A methionine lies exposed on a β-strand of this target, a DUF2283 domain-containing protein from Actinomycetes, with acidic side chains on either side of it. A binder here has to satisfy both grease and negative charge. The starting point was an 83-residue helical minibinder that met the site with its first and third helices.

Target sequence: MRMTLDPAADAAYVELAGAEHRSVENITVDRPDGMIVLDFDADGHLLGVELLGAQVLLPPDALADADRL
Starting binder: DKKKYSKKASRKAEKVLQEIRNEVFAGRFRKKIENPYEVRKKINELIDFLESNPEFFSPEDYRLLLKKAKQLRKRIESIIEKQ

Backbone model:
């Protein structure tokens, strides 16, 4: 399980599955100051989670552990 | 209604925002965004519409819509830069 942070976009991604999996559906959960996007494959497996507005959505210790891109 | 806010404009802006989100997030794990420059154009047009017509929106709707559109702009610009 790996989290990456794109500081320019303030976007974090939690990778739950490897790159060979394919996302076919996403569901967006709105937050007042950001967006959380859940990626699913064709079988309904959660592949990853994107966080737009990562500095608002994540506590500082989680942000510190993310791999910067 | 009150203060002449337009529910039609708000619903349209939210719908356009949703379409943009779907296009921006389609590129994870399996496929590139088909036309990221067109997605950027749609985002910029939404931002221009909001900033040119703030009176159509409640102060809260304006702030949230504009903030989210700008967050998506940062994301699409990063995608384009990395191509």

The methionine is Met35. Around it lie Asp30 and Asp33 at one end and Asp6 and Glu50 at the other, with Val37 and Leu52 adding nonpolar surface. In the starting model, the binder's Arg21, Lys68 and Leu72 packed on Met35, Phe25 covered Val37 and Leu52, and Lys67, Arg75 and Lys82 paired with acids. Structures were modelled, and computation alone judged whether a swap raised, lowered or preserved binding; nothing was measured. Each candidate was compared with the incumbent, the best design so far.

## Trial 1: F29N

Phe29, on the binder's helix 1, packed on the target's Tyr13, Ser23 and Leu47. F29N put a small polar side chain there. The mutant was classed as roughly affinity-neutral by prediction, and the incumbent stayed. Asn29 rested on Arg22 instead, while the binder's Arg28 gained a salt bridge with Asp39, which may have offset the lost aromatic packing.

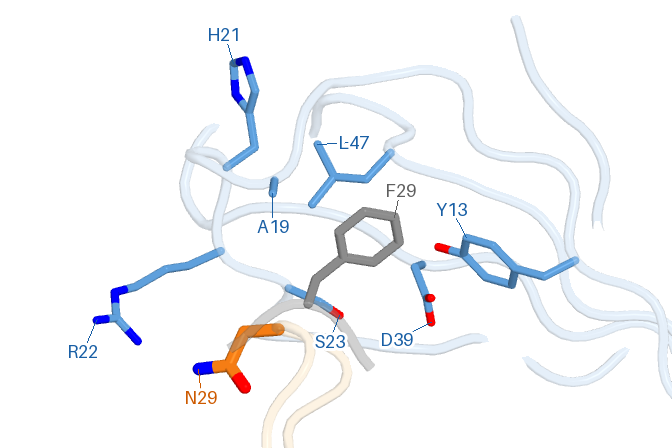
F29N with target residues including Tyr13, Arg22, Ser23 and Leu47; the old side chain is gray, the new one orange and the target's residues blue. In every panel, a dashed line is a polar contact in that particular model; some don't hold up in repeat predictions, and the text doesn't count them.

## Trial 2: L64W/K68Y/L72P

These three swaps fell on helix 3. Leu64 packed on Pro32; Lys68 bridged to Asp30, hydrogen-bonded to the backbone of Arg31 and lay on Met35; Leu72 also covered Met35. The predicted effect on binding was unfavorable, so the incumbent stayed. None of the new side chains could be placed reliably. Proline tends to disrupt helices, which may have contributed, but the three swaps cannot be separated.

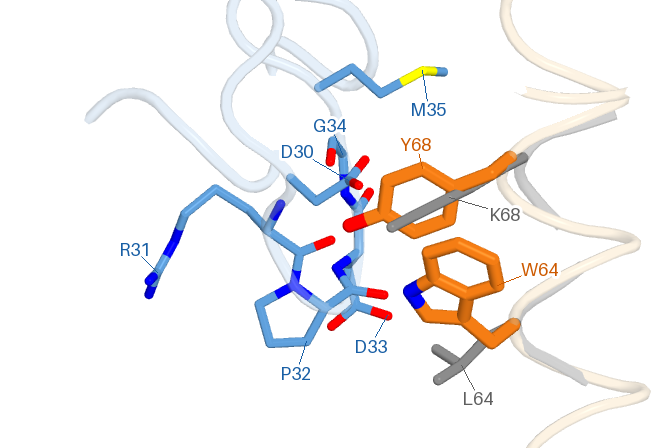
L64W and K68Y, laid onto the earlier design's pose, with target residues Asp30 to Met35.

## Trial 3: R75K

Arg75, on helix 3, formed a salt bridge with Glu50 and packed on Leu52. R75K kept the positive charge on a different side chain. Predicted binding by this variant surpassed that of the incumbent, and R75K was carried forward. Lys75 kept both partners. Nearby, Arg28 now touched Ala19 and Ser78 touched Ala9, but these small changes do not clearly explain the gain.

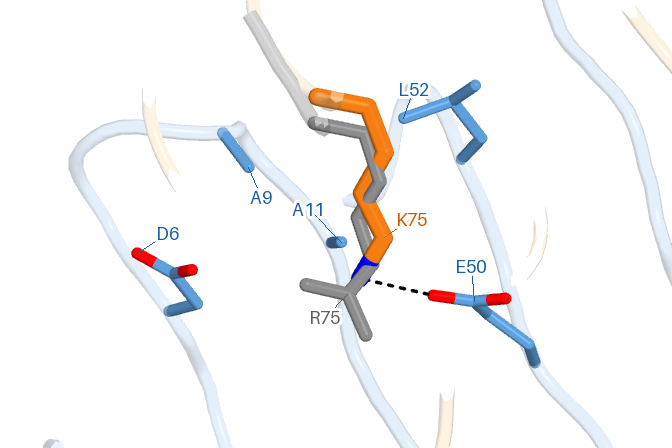
R75K with target residues Asp6, Ala9, Ala11, Glu50 and Leu52.

## Trial 4: K68H

Lys68 still held Asp30 by a salt bridge, the Arg31 backbone by a hydrogen bond, and Met35 by packing. With K68H introduced, the modelled interaction between binder and target weakened, and the incumbent stayed. His68 hydrogen-bonded to Asp30 and kept to Met35, but the binder's Arg21 lost its own contacts with both residues. Histidine is mostly uncharged at neutral pH, so it was probably a poorer partner for the aspartate.

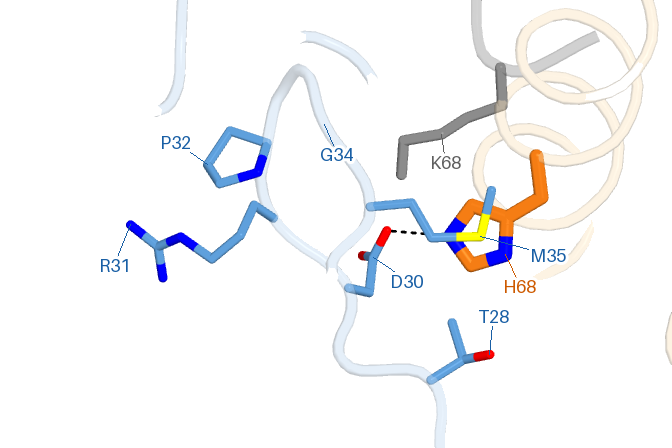
K68H with target residues including Asp30, Arg31 and Met35.

## Trial 5: L64I

Leu64 packed on Pro32 at the edge of the site. L64I exchanged one nonpolar side chain for another of the same size. The candidate was predicted to match the incumbent, more or less, and was not adopted. Ile64 made only slight contact with Pro32, suggesting that little depended on that touch.

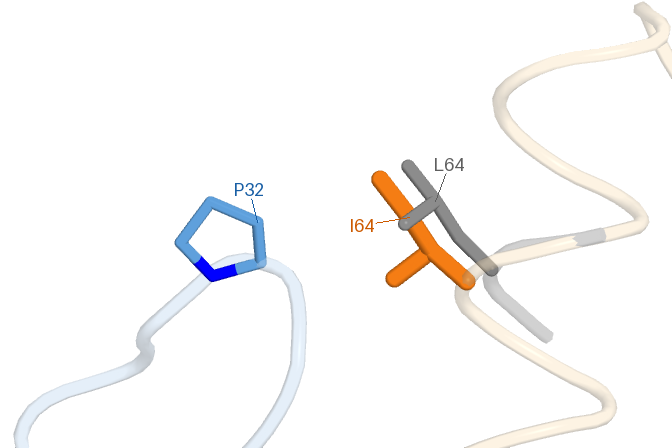
L64I with target residue Pro32.

## Trial 6: S78K

Ser78, on helix 3, hydrogen-bonded to Asp6 and packed on Ala9. S78K replaced it with a long, charged side chain. The mutant was predicted to be affinity-reducing, and the incumbent stayed. Lysine's charge should suit Asp6, yet the model gave no trustworthy position for it. Its length may have been awkward in a spot that serine filled neatly.

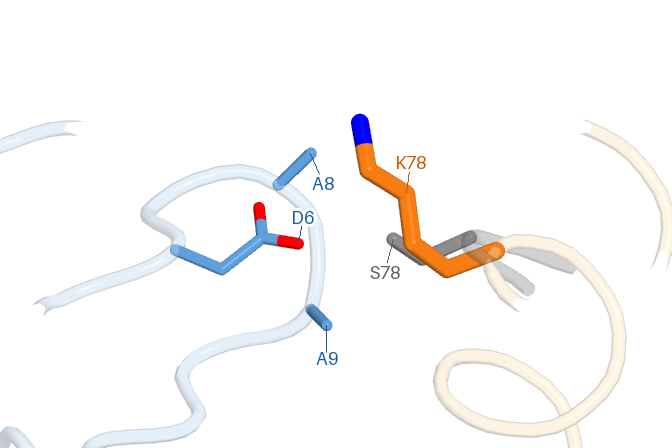
S78K with target residues Asp6, Ala8 and Ala9.

## Trial 7: A26Q

Ala26, on helix 1, only grazed Glu50. A26Q offered a longer, polar side chain. The predicted effect on binding was close to null, and the swap was dropped. Gln26 found no lasting partner on the target, although Phe29 picked up packing on Ser23. The position seems to lie at the margin of the interface.

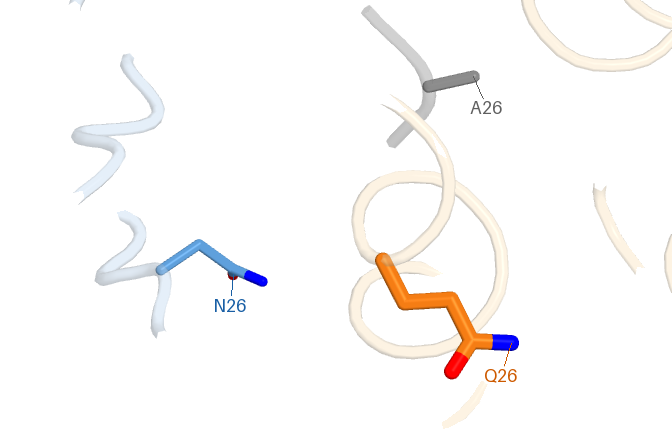
A26Q, with the old binder laid onto the new pose, and target residue Asn26.

## Trial 8: A26P/G27I/R28S

Ala26 again brushed Glu50, Gly27 had no steady contact, and Arg28 bridged to Glu15 and packed on Ala19. Predicted binding by the triple variant trailed that of the incumbent, which stayed. The binder shifted on the target. Ile27 reached Ser23, Pro26 just met Asn26, and Ser28 held nothing, while Phe29 lost Ala17, His21 and a backbone-to-backbone hydrogen bond with Ser23. Proline within helix 1 is a plausible cause, though the swaps came together.

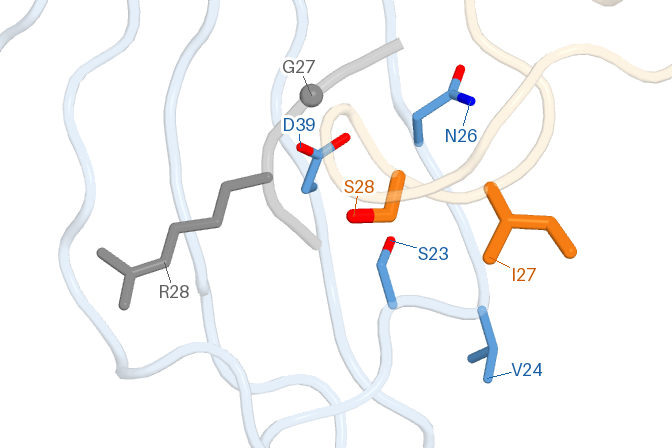
G27I and R28S, with the old binder laid onto the new pose, and target residues Ser23, Val24, Asn26 and Asp39.

## Trial 9: F29R/K67E/K68T

Phe29 packed among Tyr13, Glu15, Ala17, His21 and Leu47, and its backbone hydrogen-bonded to that of Ser23. Lys67 paired with Asp33, and Lys68 with Asp30. With F29R/K67E/K68T introduced, the modelled interaction weakened severely, and the incumbent stayed. No new side chain had a dependable position. K67E set a negative charge facing Asp33, where repulsion is likely, but the loss cannot be divided among the three.

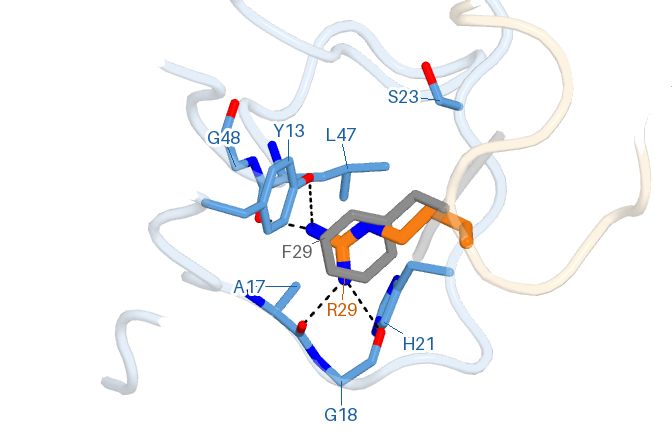
F29R with target residues including Tyr13, His21, Ser23 and Leu47.

## Trial 10: K68H/A69G/Q71L

K68H returned with two companions. Lys68 had its contacts with Asp30, Arg31 and Met35; Ala69 touched nothing; Gln71 hydrogen-bonded to the backbone of Asp33 and packed on Leu52. This candidate was predicted to outbind the incumbent, and all three swaps were carried forward. The pose shifted: His68 again met Asp30 and Met35, Gly69 remained without contact, and Leu71 packed on Gly34, Met35 and Leu52. A nonpolar residue suits that surface, which may be why K68H fared better here than alone, but A69G's share is unknown.

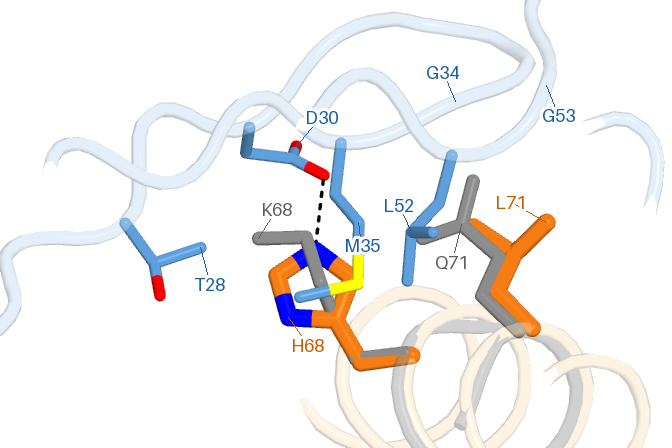
K68H and Q71L, with the old binder laid onto the new pose, and target residues including Asp30, Met35 and Leu52.

## Trial 11: R28S

In the new incumbent, Arg28 had no steady partner. R28S removed its charge and length. The mutant was classed as approximately affinity-neutral by prediction, and the incumbent stayed. Ser28 just reached Glu50, and Phe29 gained Tyr13. With the arginine unanchored, there was probably little to lose.

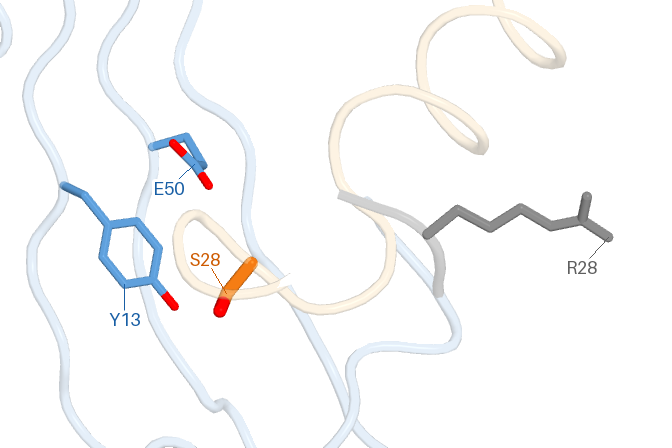
R28S, with the old binder laid onto the new pose, and target residues Tyr13 and Glu50.

## Trial 12: S78V

Ser78 still hydrogen-bonded to Asp6 and packed on Ala9. S78V gave up the hydroxyl for a nonpolar side chain. The predicted effect on binding was about null, and serine stayed. Val78 packed on both Ala8 and Ala9, so added nonpolar contact may have balanced the lost hydrogen bond.

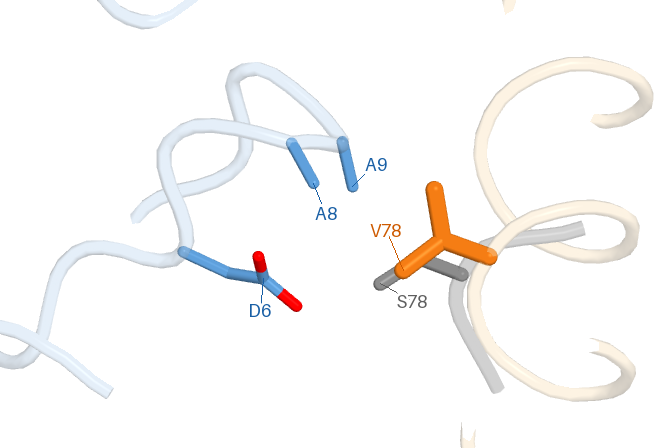
S78V with target residues Asp6, Ala8 and Ala9.

## Trial 13: R21I

Arg21, on helix 1, hydrogen-bonded to Thr28 and packed against it. R21I replaced a charged side chain with a nonpolar one. Predicted binding by this variant surpassed that of the incumbent, and R21I was carried forward. Ile21 packed on Met35, Leu72 joined it there, and Lys75 gained a salt bridge with Asp6. Nonpolar contact with the methionine is the likeliest reason.

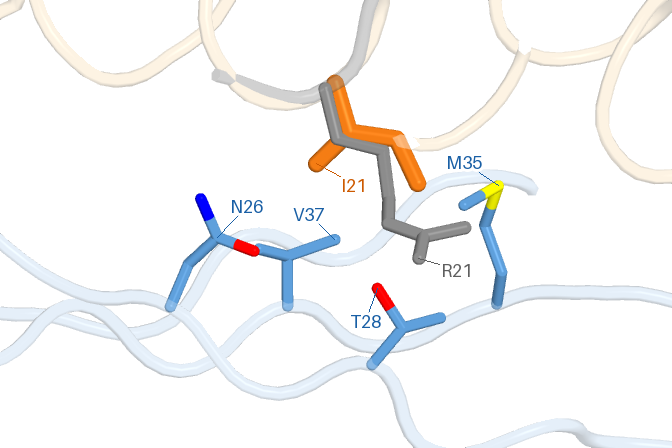
R21I with target residues Asn26, Thr28, Met35 and Val37.

## Trial 14: N22D

Asn22 hydrogen-bonded to Asn26. N22D introduced a negative charge at nearly the same size. The modelled interaction between binder and target persisted essentially unaltered, and the incumbent stayed. Asp22 kept the hydrogen bond, which fits the result.

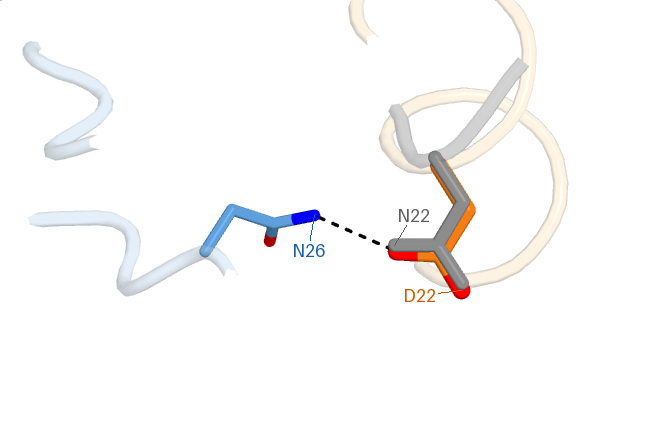
N22D with target residue Asn26.

## Trial 15: A26Q/R28N/R63E

Ala26 grazed Ser23, Arg28 packed on Tyr13 and bridged to Glu50, and Arg63 touched nothing. The triple candidate was predicted to match the incumbent closely, and was not adopted. Gln26 lightly met Ser23, Val24 and Asn26; Asn28 only skimmed Ala19; Glu63 stayed free. Phe29 lost Ser23 and Leu47, and Lys75 lost Asp6. The contacts alone would suggest a penalty, so they do not explain the tie.

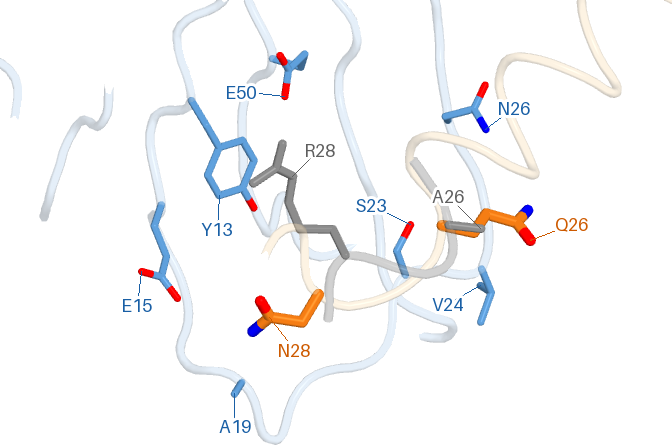
A26Q and R28N with target residues including Tyr13, Ser23, Asn26 and Glu50.

## Trial 16: L64V

Leu64 now packed on Asp30. L64V shortened it while keeping it nonpolar. The mutant was predicted to be affinity-enhancing, and L64V was carried forward. Val64 packed on the same aspartate, so the contacts do not reveal where the gain came from.

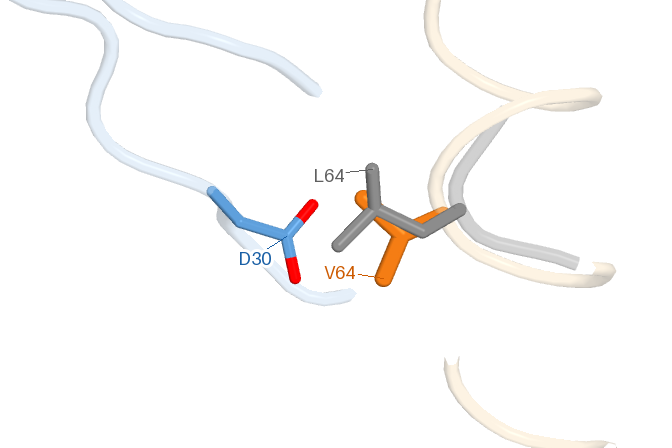
L64V with target residue Asp30.

## The final design and what the site wants

The last incumbent was the overall best, predicted to bind far better than the start. It carried R21I, L64V, K68H, A69G, Q71L and R75K.

Final binder: DKKKYSKKASRKAEKVLQEIINEVFAGRFRKKIENPYEVRKKINELIDFLESNPEFFSPEDYRVLLKHGKLLRKKIESIIEKQ

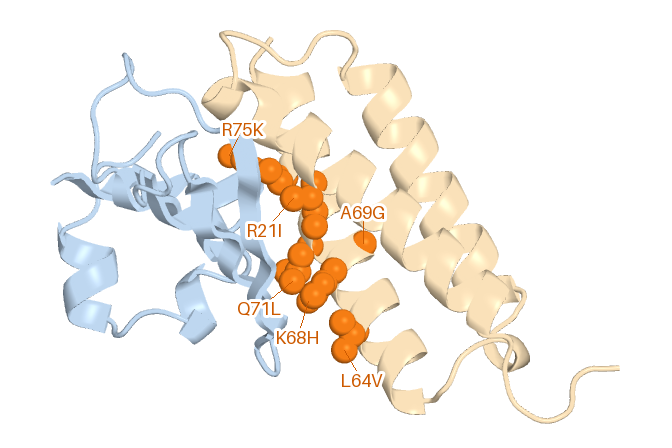
The whole final complex, with the target pale blue, the binder pale orange and the side chains that differ from the start shown as orange spheres.

The predictions favor a nonpolar center with positive charge around it. Around Met35, Val37 and Leu52, they favor isoleucine at 21, alongside Phe25 and Leu72; leucine at 71 fits too, though it was tested only with K68H and A69G. Toward the acids, Lys67 serves Asp30 and Asp33, while Lys75 and Lys82 reach Asp6. Lysine was preferred to arginine at 75. At 68, histidine lost to lysine alone and succeeded only in company.

At 64, valine was favored over leucine, while isoleucine had merely tied in an earlier background. Position 78 accepted serine or valine but not lysine. Asn22 and Asp22 served equally beside Asn26, and positions 26 and 28 tolerated single polar swaps. Best avoided, on this evidence, are proline within the contacting helices and negative charge at 67, though both appeared only in combinations.